The binder covers a mostly greasy surface on the target, built from phenylalanine, methionine, proline and short aliphatic side chains, with a few charged and polar groups at one edge. Flat, apolar side chains have plenty to rest on here, and the charged edge offers partners for a salt bridge or hydrogen bond. The target is a quercetin dioxygenase-like cupin family protein from Granulicella mallensis, and the binder is a 63-residue minibinder.

Target sequence: MSEYKSREGQVVAASREQIYQVLGVLQQFLVKPQEGANKIALIRGELPEGCEIPLHSHRDVEIFFIISGQVSIYVEGLNGSAWKTIAEGEAVSIPGGSKHALRAAGTTPADVISVTGGELFSFFEALAQPIAEGEVMIAPTMETMQGVFAAAAKYGIWLASPEENRAIGLAM

Starting binder sequence: MIAFYNDGNEEHEVAQALFYLMLFYEESDSKEEAEEMLDKELGGYISKEIFEEVLKEFREAVQ

Predicted starting complex, target first:
């Protein structure tokens, strides 16, 4: 019978953590999945004003807690497959495998905590690029897009077509 | 997932359309099918100028 060694606990402050740009979303990796035992990640994210995250799915559960601003979330099969706006102090749980999409709602960026598993975390980490606070994010290049598809295949991310996105009210 | 914007910024429109062209190419492994799918899925939703710019970038990159 194997014995798991515990890791030393840590206090983490977002003000001291590296900010990453991950495909147009700002992220800080506050708690990373533990090797071999716990595959849970806690991520602080910021969705810029006007940002839409197209319909997609992945095996890991995703839990969002809204720190400030508003996020509209669509989850296929939940509450008649309708968009729901959640605001400061509210949370949503998106079961693994559920197709979902997000929008920053209102006129400000949305600031959130995300809890998820190791596969989605690895997808984000593979695509993360360091950015300084206040620095303008870089538009995707062809190389970036190829990296997205490679990572999506590796970590089991499904991406909807433009027609599927338009069917739920997204622009593309 | 890449964050998208519906803000009239041409650089955003080019990047977003190029993303889908590359997705169609990944799915079909055919340049011709990917370009047909871009027209089918997005031809009515982006300007001719954006469509032609996206095709140009794709053809240069996927020779």
């Amino acid at each position: 019978m194997s014995e798991y060694k515990s890791r030393e606990g840590q206090v983490v402050a977002a003000s001291r953590e590296q900010i990453y740009q991950v495909l147009g979303v700002l992220q800080q990796f506050l708690v990373k999945p533990q090797e071999g035992a716990n595959k849970i990640a806690l991520i602080r994210g910021e969705l810029p004003e006007g940002c839409e995250i197209p319909l997609h799915s992945h095996r890991d559960v995703e839990i969002f807690f809204i720190i400030s601003g508003q996020v509209s979330i669509y989850v296929e099969g939940l509450n008649g497959s309708a968009w729901k706006t959640i605001a400061e102090g509210e949370a949503v749980s998106i079961p693994g495998g559920s197709k979902h999409a997000l929008r920053a709602a209102g006129t400000t960026p949305a600031d959130v905590i995300s809890v998820t598993g190791g596969e989605l975390f690895s997808f984000f980490e593979a695509l993360a690029q360091p950015i300084a606070e206040g620095e303008v994010m870089i538009a995707p290049t062809m190389e970036t897009m190829q990296g997205v598809f490679a990572a999506a295949a590796k970590y089991g991310i499904w991406l909807a077509s433009p027609e599927e996105n338009r069917a739920i009210g997204l622009a593309m | 997932m890449i964050a998208f914007y519906n803000d009239g910024n041409e650089e955003h429109e080019v990047a977003q359309a190029l993303f889908y062209l590359m997705l169609f190419y990944e799915e079909s492994d055919s340049k011709e099918e990917a370009e047909e799918m871009l027209d089918k899925e997005l031809g009515g939703y982006i300007s001719k100028e954006i469509f032609e710019e996206v095709l140009k970038e794709f053809r240069e990159a996927v020779q």

The binder meets the target through an opening loop (residues 1 to 6), one face of helix 1, the start of helix 2 with the loop after it, and a little of helix 3. The loop runs along the target's L23, G24 and E52, helix 1 lies over M142, M145, F149 and P162, and helix 2 reaches E163 and R166. Take every structure and every binding effect below as a computed prediction, not a measurement. The reference is the best design so far, and each variant is compared with it.

## Variant 1: L23->F/F58->Y

Problem: L23 sits on helix 1 and F58 on helix 3. One swap adds a ring, the other adds a hydroxyl to a ring. Does the reference gain?

Solution: No, the variant ranks far worse, and the reference stays. In the reference, L23 rests on the target's F149, while F58 only grazes M142. The model finds no reliable pose for the variant, so the contacts can't say which swap does the harm.

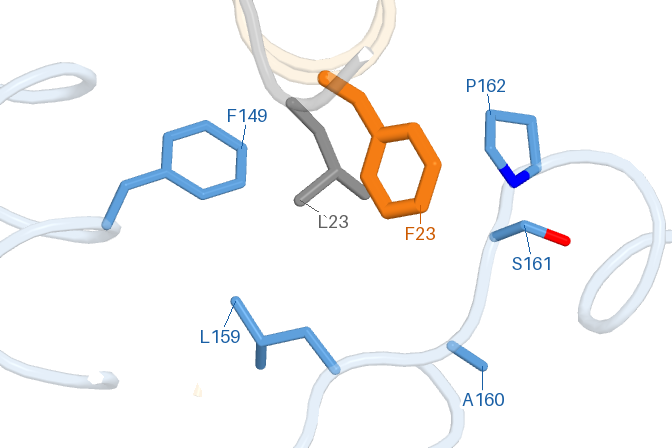
Binder swap L23->F near the target's F149, L159, A160, S161 and P162, with the old side chain gray, the new one orange and target residues blue. Only one of the repeated predictions is pictured each time, with dashes for its possible hydrogen bonds; the text counts only contacts that most of the models share.

## Variant 2: I2->L/L23->T

Problem: I2 belongs to the opening loop, L23 to helix 1. What follows from reshaping one apolar side chain and making the other smaller and more polar?

Solution: Predicted binding is weaker, and both swaps are dropped. L2 keeps the target's L23 and P140 but trades V148 for M145, and T23 still touches F149. Binder residues Q16 and I46 even pick up M172. Threonine offers less apolar surface, which may contribute, but the contacts don't clearly explain the drop.

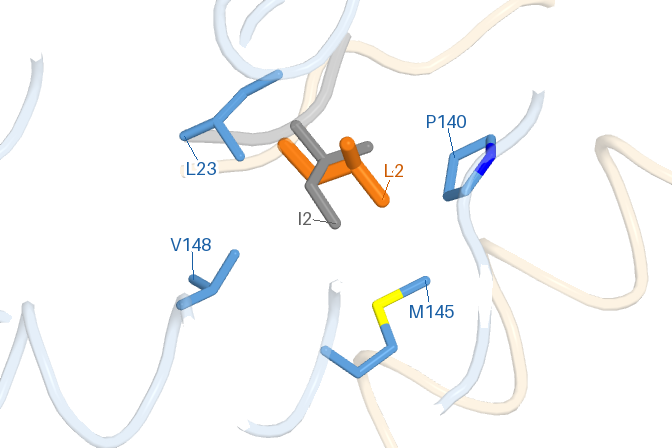
Binder swap I2->L beside the target's L23, P140, M145 and V148.

## Variant 3: M1->Y/F24->G

Problem: M1 opens the binder, and F24 lies on helix 1. Can the interface take a ring at the first position and no side chain at the other?

Solution: This one scores far below the reference, which is kept. M1 had packed against the target's I53, H56, F123 and F124, and F24 against P162. No trustworthy pose emerges for the variant. Glycine has no side chain to cover P162, a likely part of the trouble, though M1->Y is not cleared.

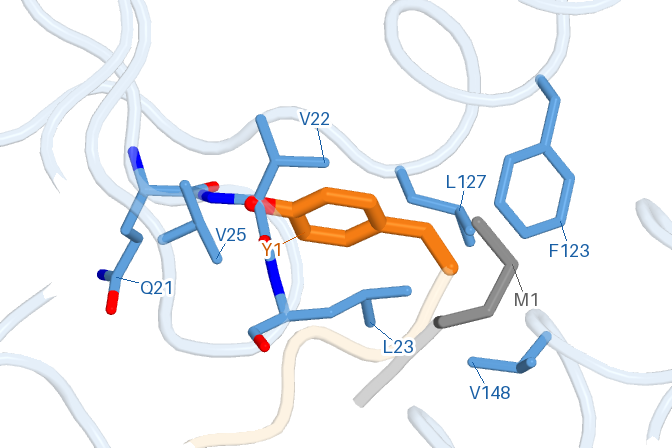
Binder swap M1->Y, laid onto the earlier design's pose, with the target's Q21, V22, L23, V25, F123, L127 and V148.

## Variant 4: A3->V/E41->N

Problem: A3 is in the opening loop and E41 on helix 2. How does the design respond to a larger apolar group at one and a shorter, neutral one at the other?

Solution: It ranks far worse, so A3 and E41 remain. A3 pairs backbone to backbone with the target's L23 and touches G24. E41 packs on P162 and forms a salt bridge with R166, despite sitting close to the like-charged E163. The variant's pose is too uncertain to compare. Asparagine brings neither glutamate's charge nor much bulk, which may matter here.

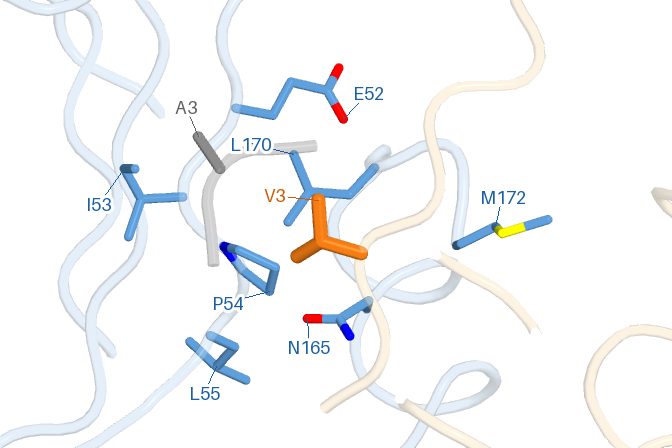
Binder swap A3->V, laid onto the earlier design's pose, with the target's E52, I53, P54, L55, N165, L170 and M172.

## Variant 5: Q16->I/E26->T

Problem: Both positions are on helix 1. Is it useful to replace a polar and a charged side chain with an apolar and a small neutral one?

Solution: Yes: the variant ranks far better and becomes the reference, carrying I16 and T26 forward. Q16 had only grazed the target's M172, whereas I16 packs on it. T26 gives up most of E26's contact with F149. Nearby, A15 gains P140, L18 gains T141 and F19 gains L159, while E41 loses its hydrogen bond to the backbone of E163. Apolar I16 probably suits M172 better, but the swaps are not separated.

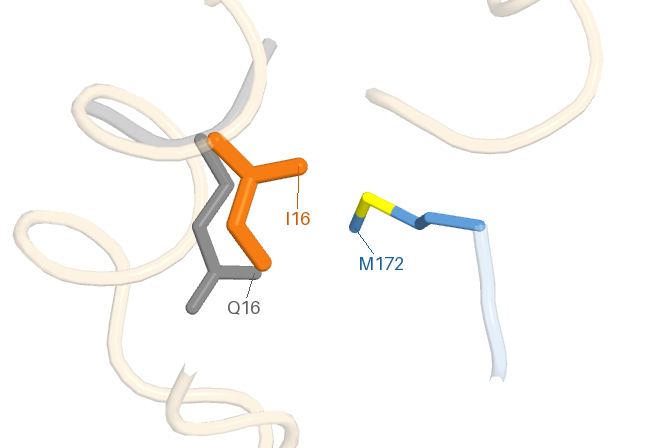
Binder swap Q16->I beside the target's M172.

## Variant 6: A3->V/L23->Y

Problem: The loop swap A3->V returns, now paired with a tyrosine on helix 1. Does the new company change the result?

Solution: The variant scores above the reference and replaces it, so V3 and Y23 are carried forward. V3 keeps the backbone pairing with the target's L23 and adds C51 and I53 to G24. Y23 holds F149 and S161 and adds A160 and P162. These gains come despite the loss of Y5's hydrogen bond to the backbone of G24 and Y20's to N165. The larger side chains plausibly cover more surface, though neither swap can claim the credit alone.

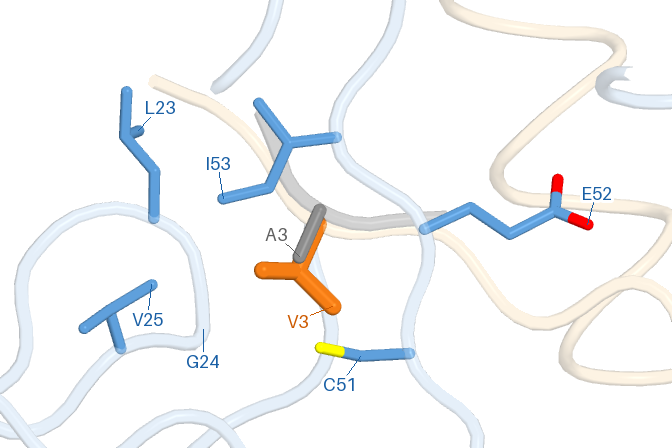
Binder swap A3->V with the target's L23, G24, V25, C51, E52 and I53.

## Variant 7: N6->L/F24->D

Problem: N6 ends the opening loop, and F24 is on helix 1. What if the first turns apolar and the second turns acidic?

Solution: Predicted binding is far weaker, and the reference holds. N6 packs on the target's A171 and F24 on P162, but the variant gives no dependable pose. A small, charged aspartate is a poor replacement for a ring against proline, a reading that also fits F24->G. The part played by N6->L stays unknown.

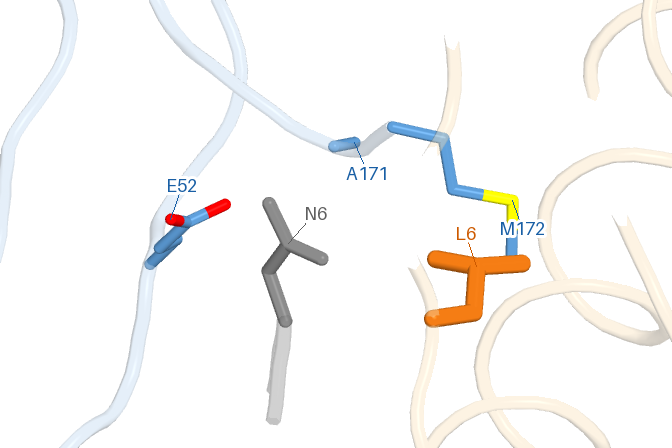
Binder swap N6->L, laid onto the earlier design's pose, with the target's E52, A171 and M172.

## Variant 8: E41->W/L42->Q

Problem: These neighbors sit on helix 2. Can a large ring stand in for the acid while the leucine beside it becomes polar?

Solution: The variant falls far below the reference, and neither swap is kept. E41 had packed on the target's P162 with a salt bridge to R166, and L42 had packed on M172. The modelled pose is not reliable. Polar glutamine probably suits M172 less well than leucine, but tryptophan may share the blame.

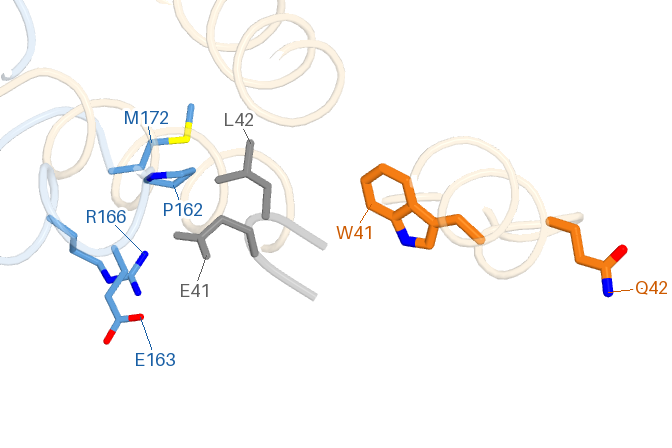
Binder swaps E41->W and L42->Q, laid onto the earlier design's pose, with the target's P162, E163, R166 and M172.

## Variant 9: L18->M/A61->F

Problem: L18 is on helix 1 and A61 on helix 3. One swap keeps a similar size, the other adds a ring. Does either matter?

Solution: Together they rank about level with the reference, which stays as it was. M18 keeps all of L18's contacts, the target's T141, M142 and M145. F61 still meets M142 and adds E143 and Q146, but A61's backbone hydrogen bond to Q146 is gone. E57 also loses its hold on M142, while Y20 regains a hydrogen bond to N165. Gains and losses seem to cancel.

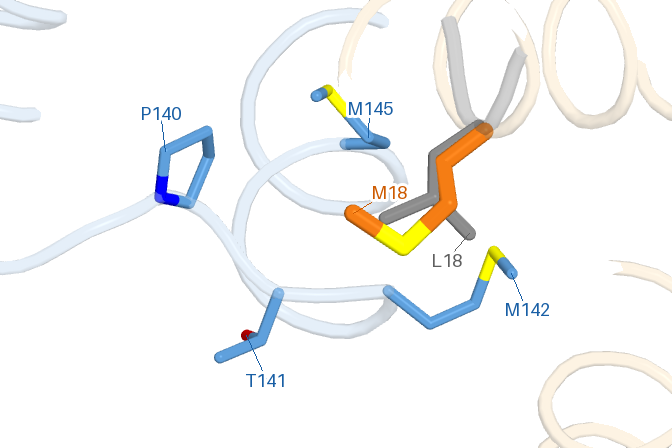
Binder swap L18->M beside the target's P140, T141, M142 and M145.

## Variant 10: Y20->V/L21->M

Problem: Two neighbors on helix 1 change, one losing its ring and hydroxyl, the other staying apolar. Is the tyrosine replaceable?

Solution: Not in this pairing: the variant ranks far worse and is set aside. Y20 packs on the target's P162 and hydrogen-bonds to the backbone of A171, while L21 packs on M142. The new pose cannot be trusted. Valine's side chain cannot form that hydrogen bond, a probable cost, but L21->M is not ruled out.

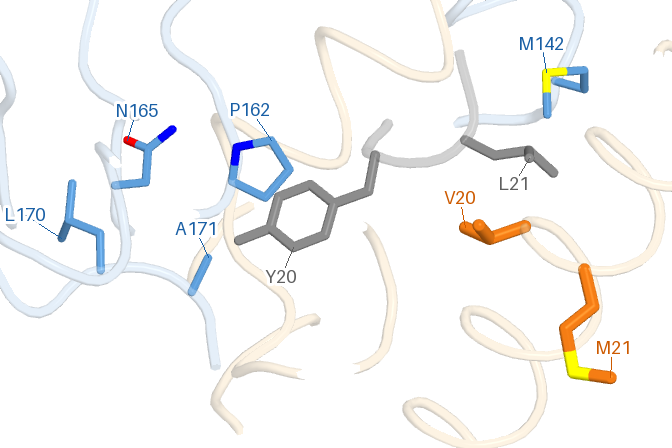
Binder swaps Y20->V and L21->M, laid onto the earlier design's pose, with the target's M142, P162, N165, L170 and A171.

## Variant 11: E41->F/E49->K

Problem: E41 on helix 2 becomes aromatic, and E49 on helix 3 reverses its charge. Is the salt bridge at position 41 worth more than a ring?

Solution: Predicted binding is stronger with the swaps, so F41 and K49 join the reference. F41 gives up the salt bridge with the target's R166 but packs on P162, E163 and R166, with a backbone hydrogen bond to R166. Y45 also packs on R166, while E13 loses M172 and L21 loses M142. Position 49 has no steady target contact before or after. F41's wider packing may outweigh the lost charge pair, though K49 could contribute indirectly.

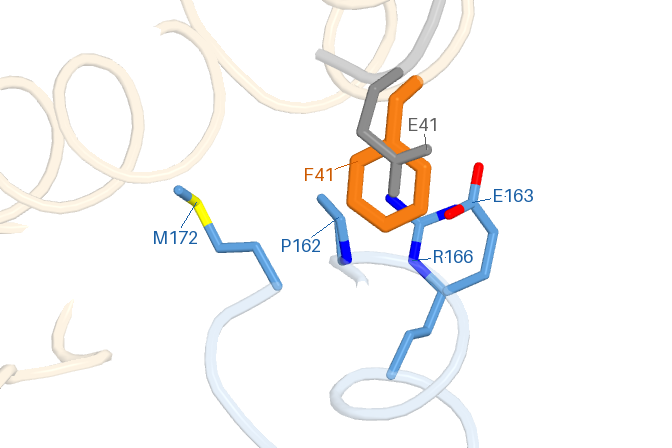
Binder swap E41->F with the target's P162, E163, R166 and M172.

## Variant 12: N6->D/F58->Q

Problem: N6 in the loop gains a negative charge, and F58 on helix 3 loses its ring. Will the two ends of the interface adapt?

Solution: The result ranks far below the reference, which is unchanged. N6 had packed on the target's A171 and F58 on M142, and the variant has no pose worth reading in detail. Polar glutamine is likely a weaker match for M142, but the two swaps cannot be told apart.

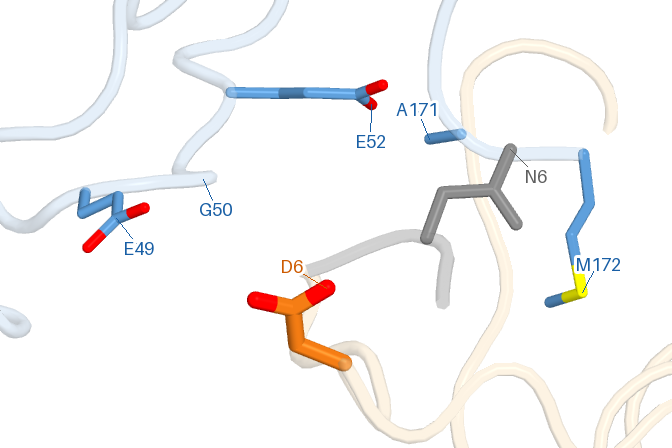
Binder swap N6->D, laid onto the earlier design's pose, with the target's E49, G50, E52, A171 and M172.

## Variant 13: I2->H/A15->Y

Problem: I2 in the loop becomes polar, and A15 on helix 1 becomes large and aromatic. Can contact gained at one make up for change at the other?

Solution: It cannot here, and the variant scores far below the reference. I2 had packed on the target's L23, P54 and M145, but H2 has no steady contact. M1 also lets go of I53, H56 and F123. Y15 does pack on P140 and M145, which A15 only brushed. Polar histidine probably fits this greasy patch poorly.

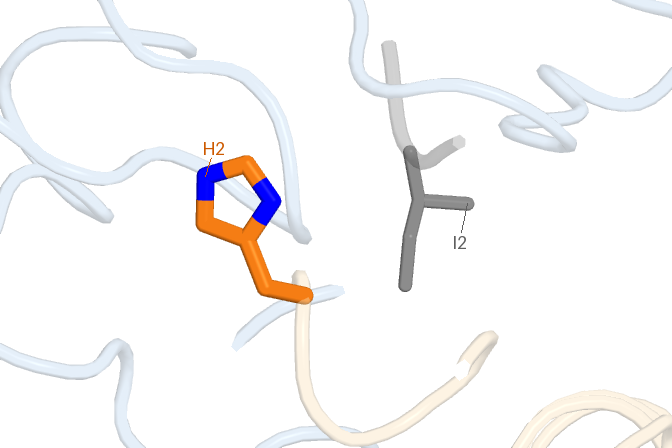
Binder swap I2->H, with the old binder laid onto the new pose and no target residue close enough to be drawn.

## Variant 14: F4->Y/Y20->E

Problem: F4 in the loop gains a hydroxyl, and Y20 on helix 1 becomes an acid. Does the interface tolerate both?

Solution: Predicted binding is far weaker, and both original residues stay. F4 pairs backbone to backbone with the target's E52 and packs on P54. Y20 packs on P162 and hydrogen-bonds to the backbone of A171. With no firm pose, the fate of these contacts is unclear. Glutamate lacks the ring that covers P162, which may be part of the cost.

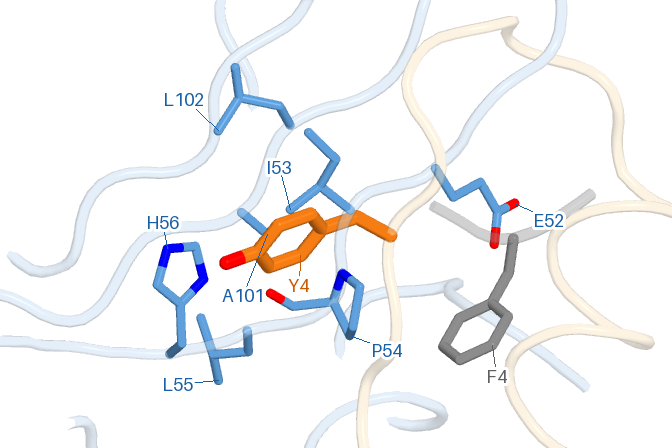
Binder swap F4->Y, laid onto the earlier design's pose, with the target's E52, I53, P54, L55, H56, A101 and L102.

## Variant 15: E13->D/F19->I

Problem: Both residues are on helix 1. One acid gets shorter, and one ring gives way to a branched aliphatic chain. Is apolar character enough at position 19?

Solution: Seemingly not, since the variant ranks far worse and the reference stands. F19 packs on the target's P54, M145, F149 and L159, while E13 barely reaches M172. The variant's pose is unreliable. Isoleucine is smaller and has no ring, so it probably covers less of that patch, and E13->D looks the milder change without being cleared.

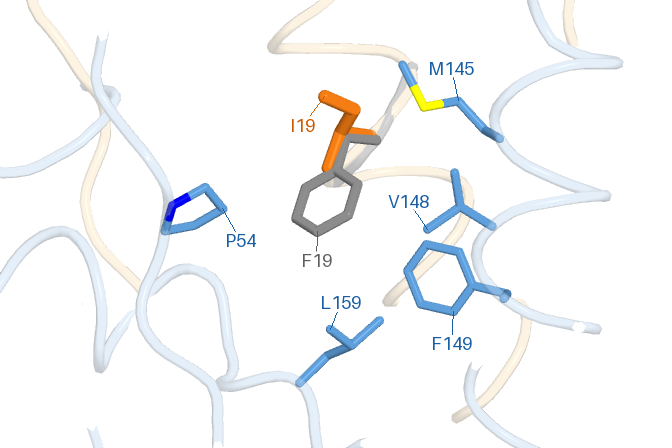
Binder swap F19->I, laid onto the earlier design's pose, with the target's P54, M145, V148, F149 and L159.

## Variant 16: V3->A/E13->R

Problem: Position 3 returns to alanine, and E13 on helix 1 switches to a positive charge. Does the reference miss its valine?

Solution: The variant ranks worse, and V3 and E13 stay. A3 keeps the backbone pairing with the target's L23 and the contacts with G24 and C51 but loses I53. R13 packs on M172, which E13 hardly touched, yet this brings no overall gain. Alanine's smaller side chain may explain part of the drop.

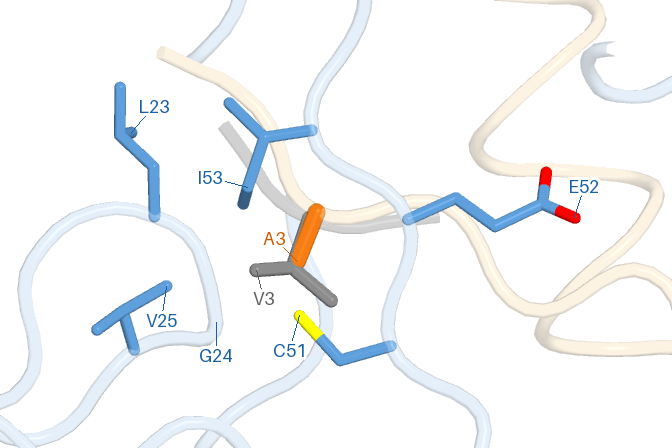
Binder swap V3->A with the target's L23, G24, V25, C51, E52 and I53.

## The final design

The best design overall is the reference set by variant 11. It carries A3->V, Q16->I, L23->Y, E26->T, E41->F and E49->K, and it ranks far better than the starting binder.

Final binder sequence: MIVFYNDGNEEHEVAIALFYLMYFYTESDSKEEAEEMLDKFLGGYISKKIFEEVLKEFREAVQ

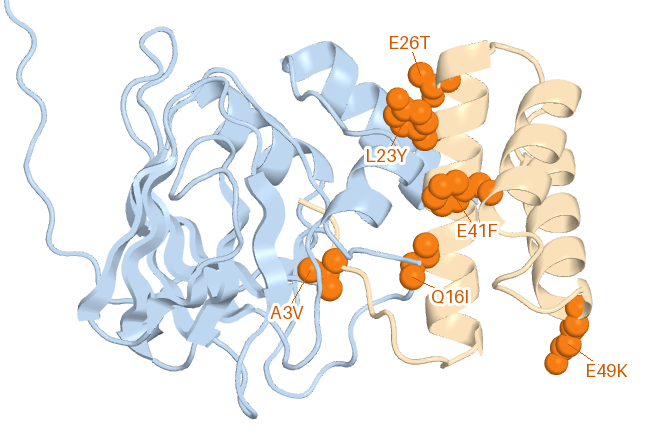
The whole final complex, target pale blue and binder pale orange, with the side chains that differ from the start as orange spheres.

## What this target wants from a binder

The predictions favor an apolar opening loop. I2 is the best choice tried at its position, and V3 does better than alanine in two of three comparisons, each with a partner swap. F4 holds the target's P54, while its backbone pairs with E52.

On helix 1, they favor an apolar residue at 16 for M172, and rings at 19, 20, 23 and 24 for the patch running from P54 and F149 to P162. Y20 adds a hydrogen bond to the target's backbone. Leucine and methionine look interchangeable at 18. On helix 2, F41 suits P162 and R166, and L42 suits M172. On helix 3, F58 is best left alone beside M142.

The predictions advise against polar or charged replacements at 2, 20, 24, 42 and 58, and against trimming the ring at 19. Every variant joined two swaps, so these are well-grounded suspicions, not isolated effects. A new contact is also no guarantee: Y15 and R13 both gain one in variants that rank lower.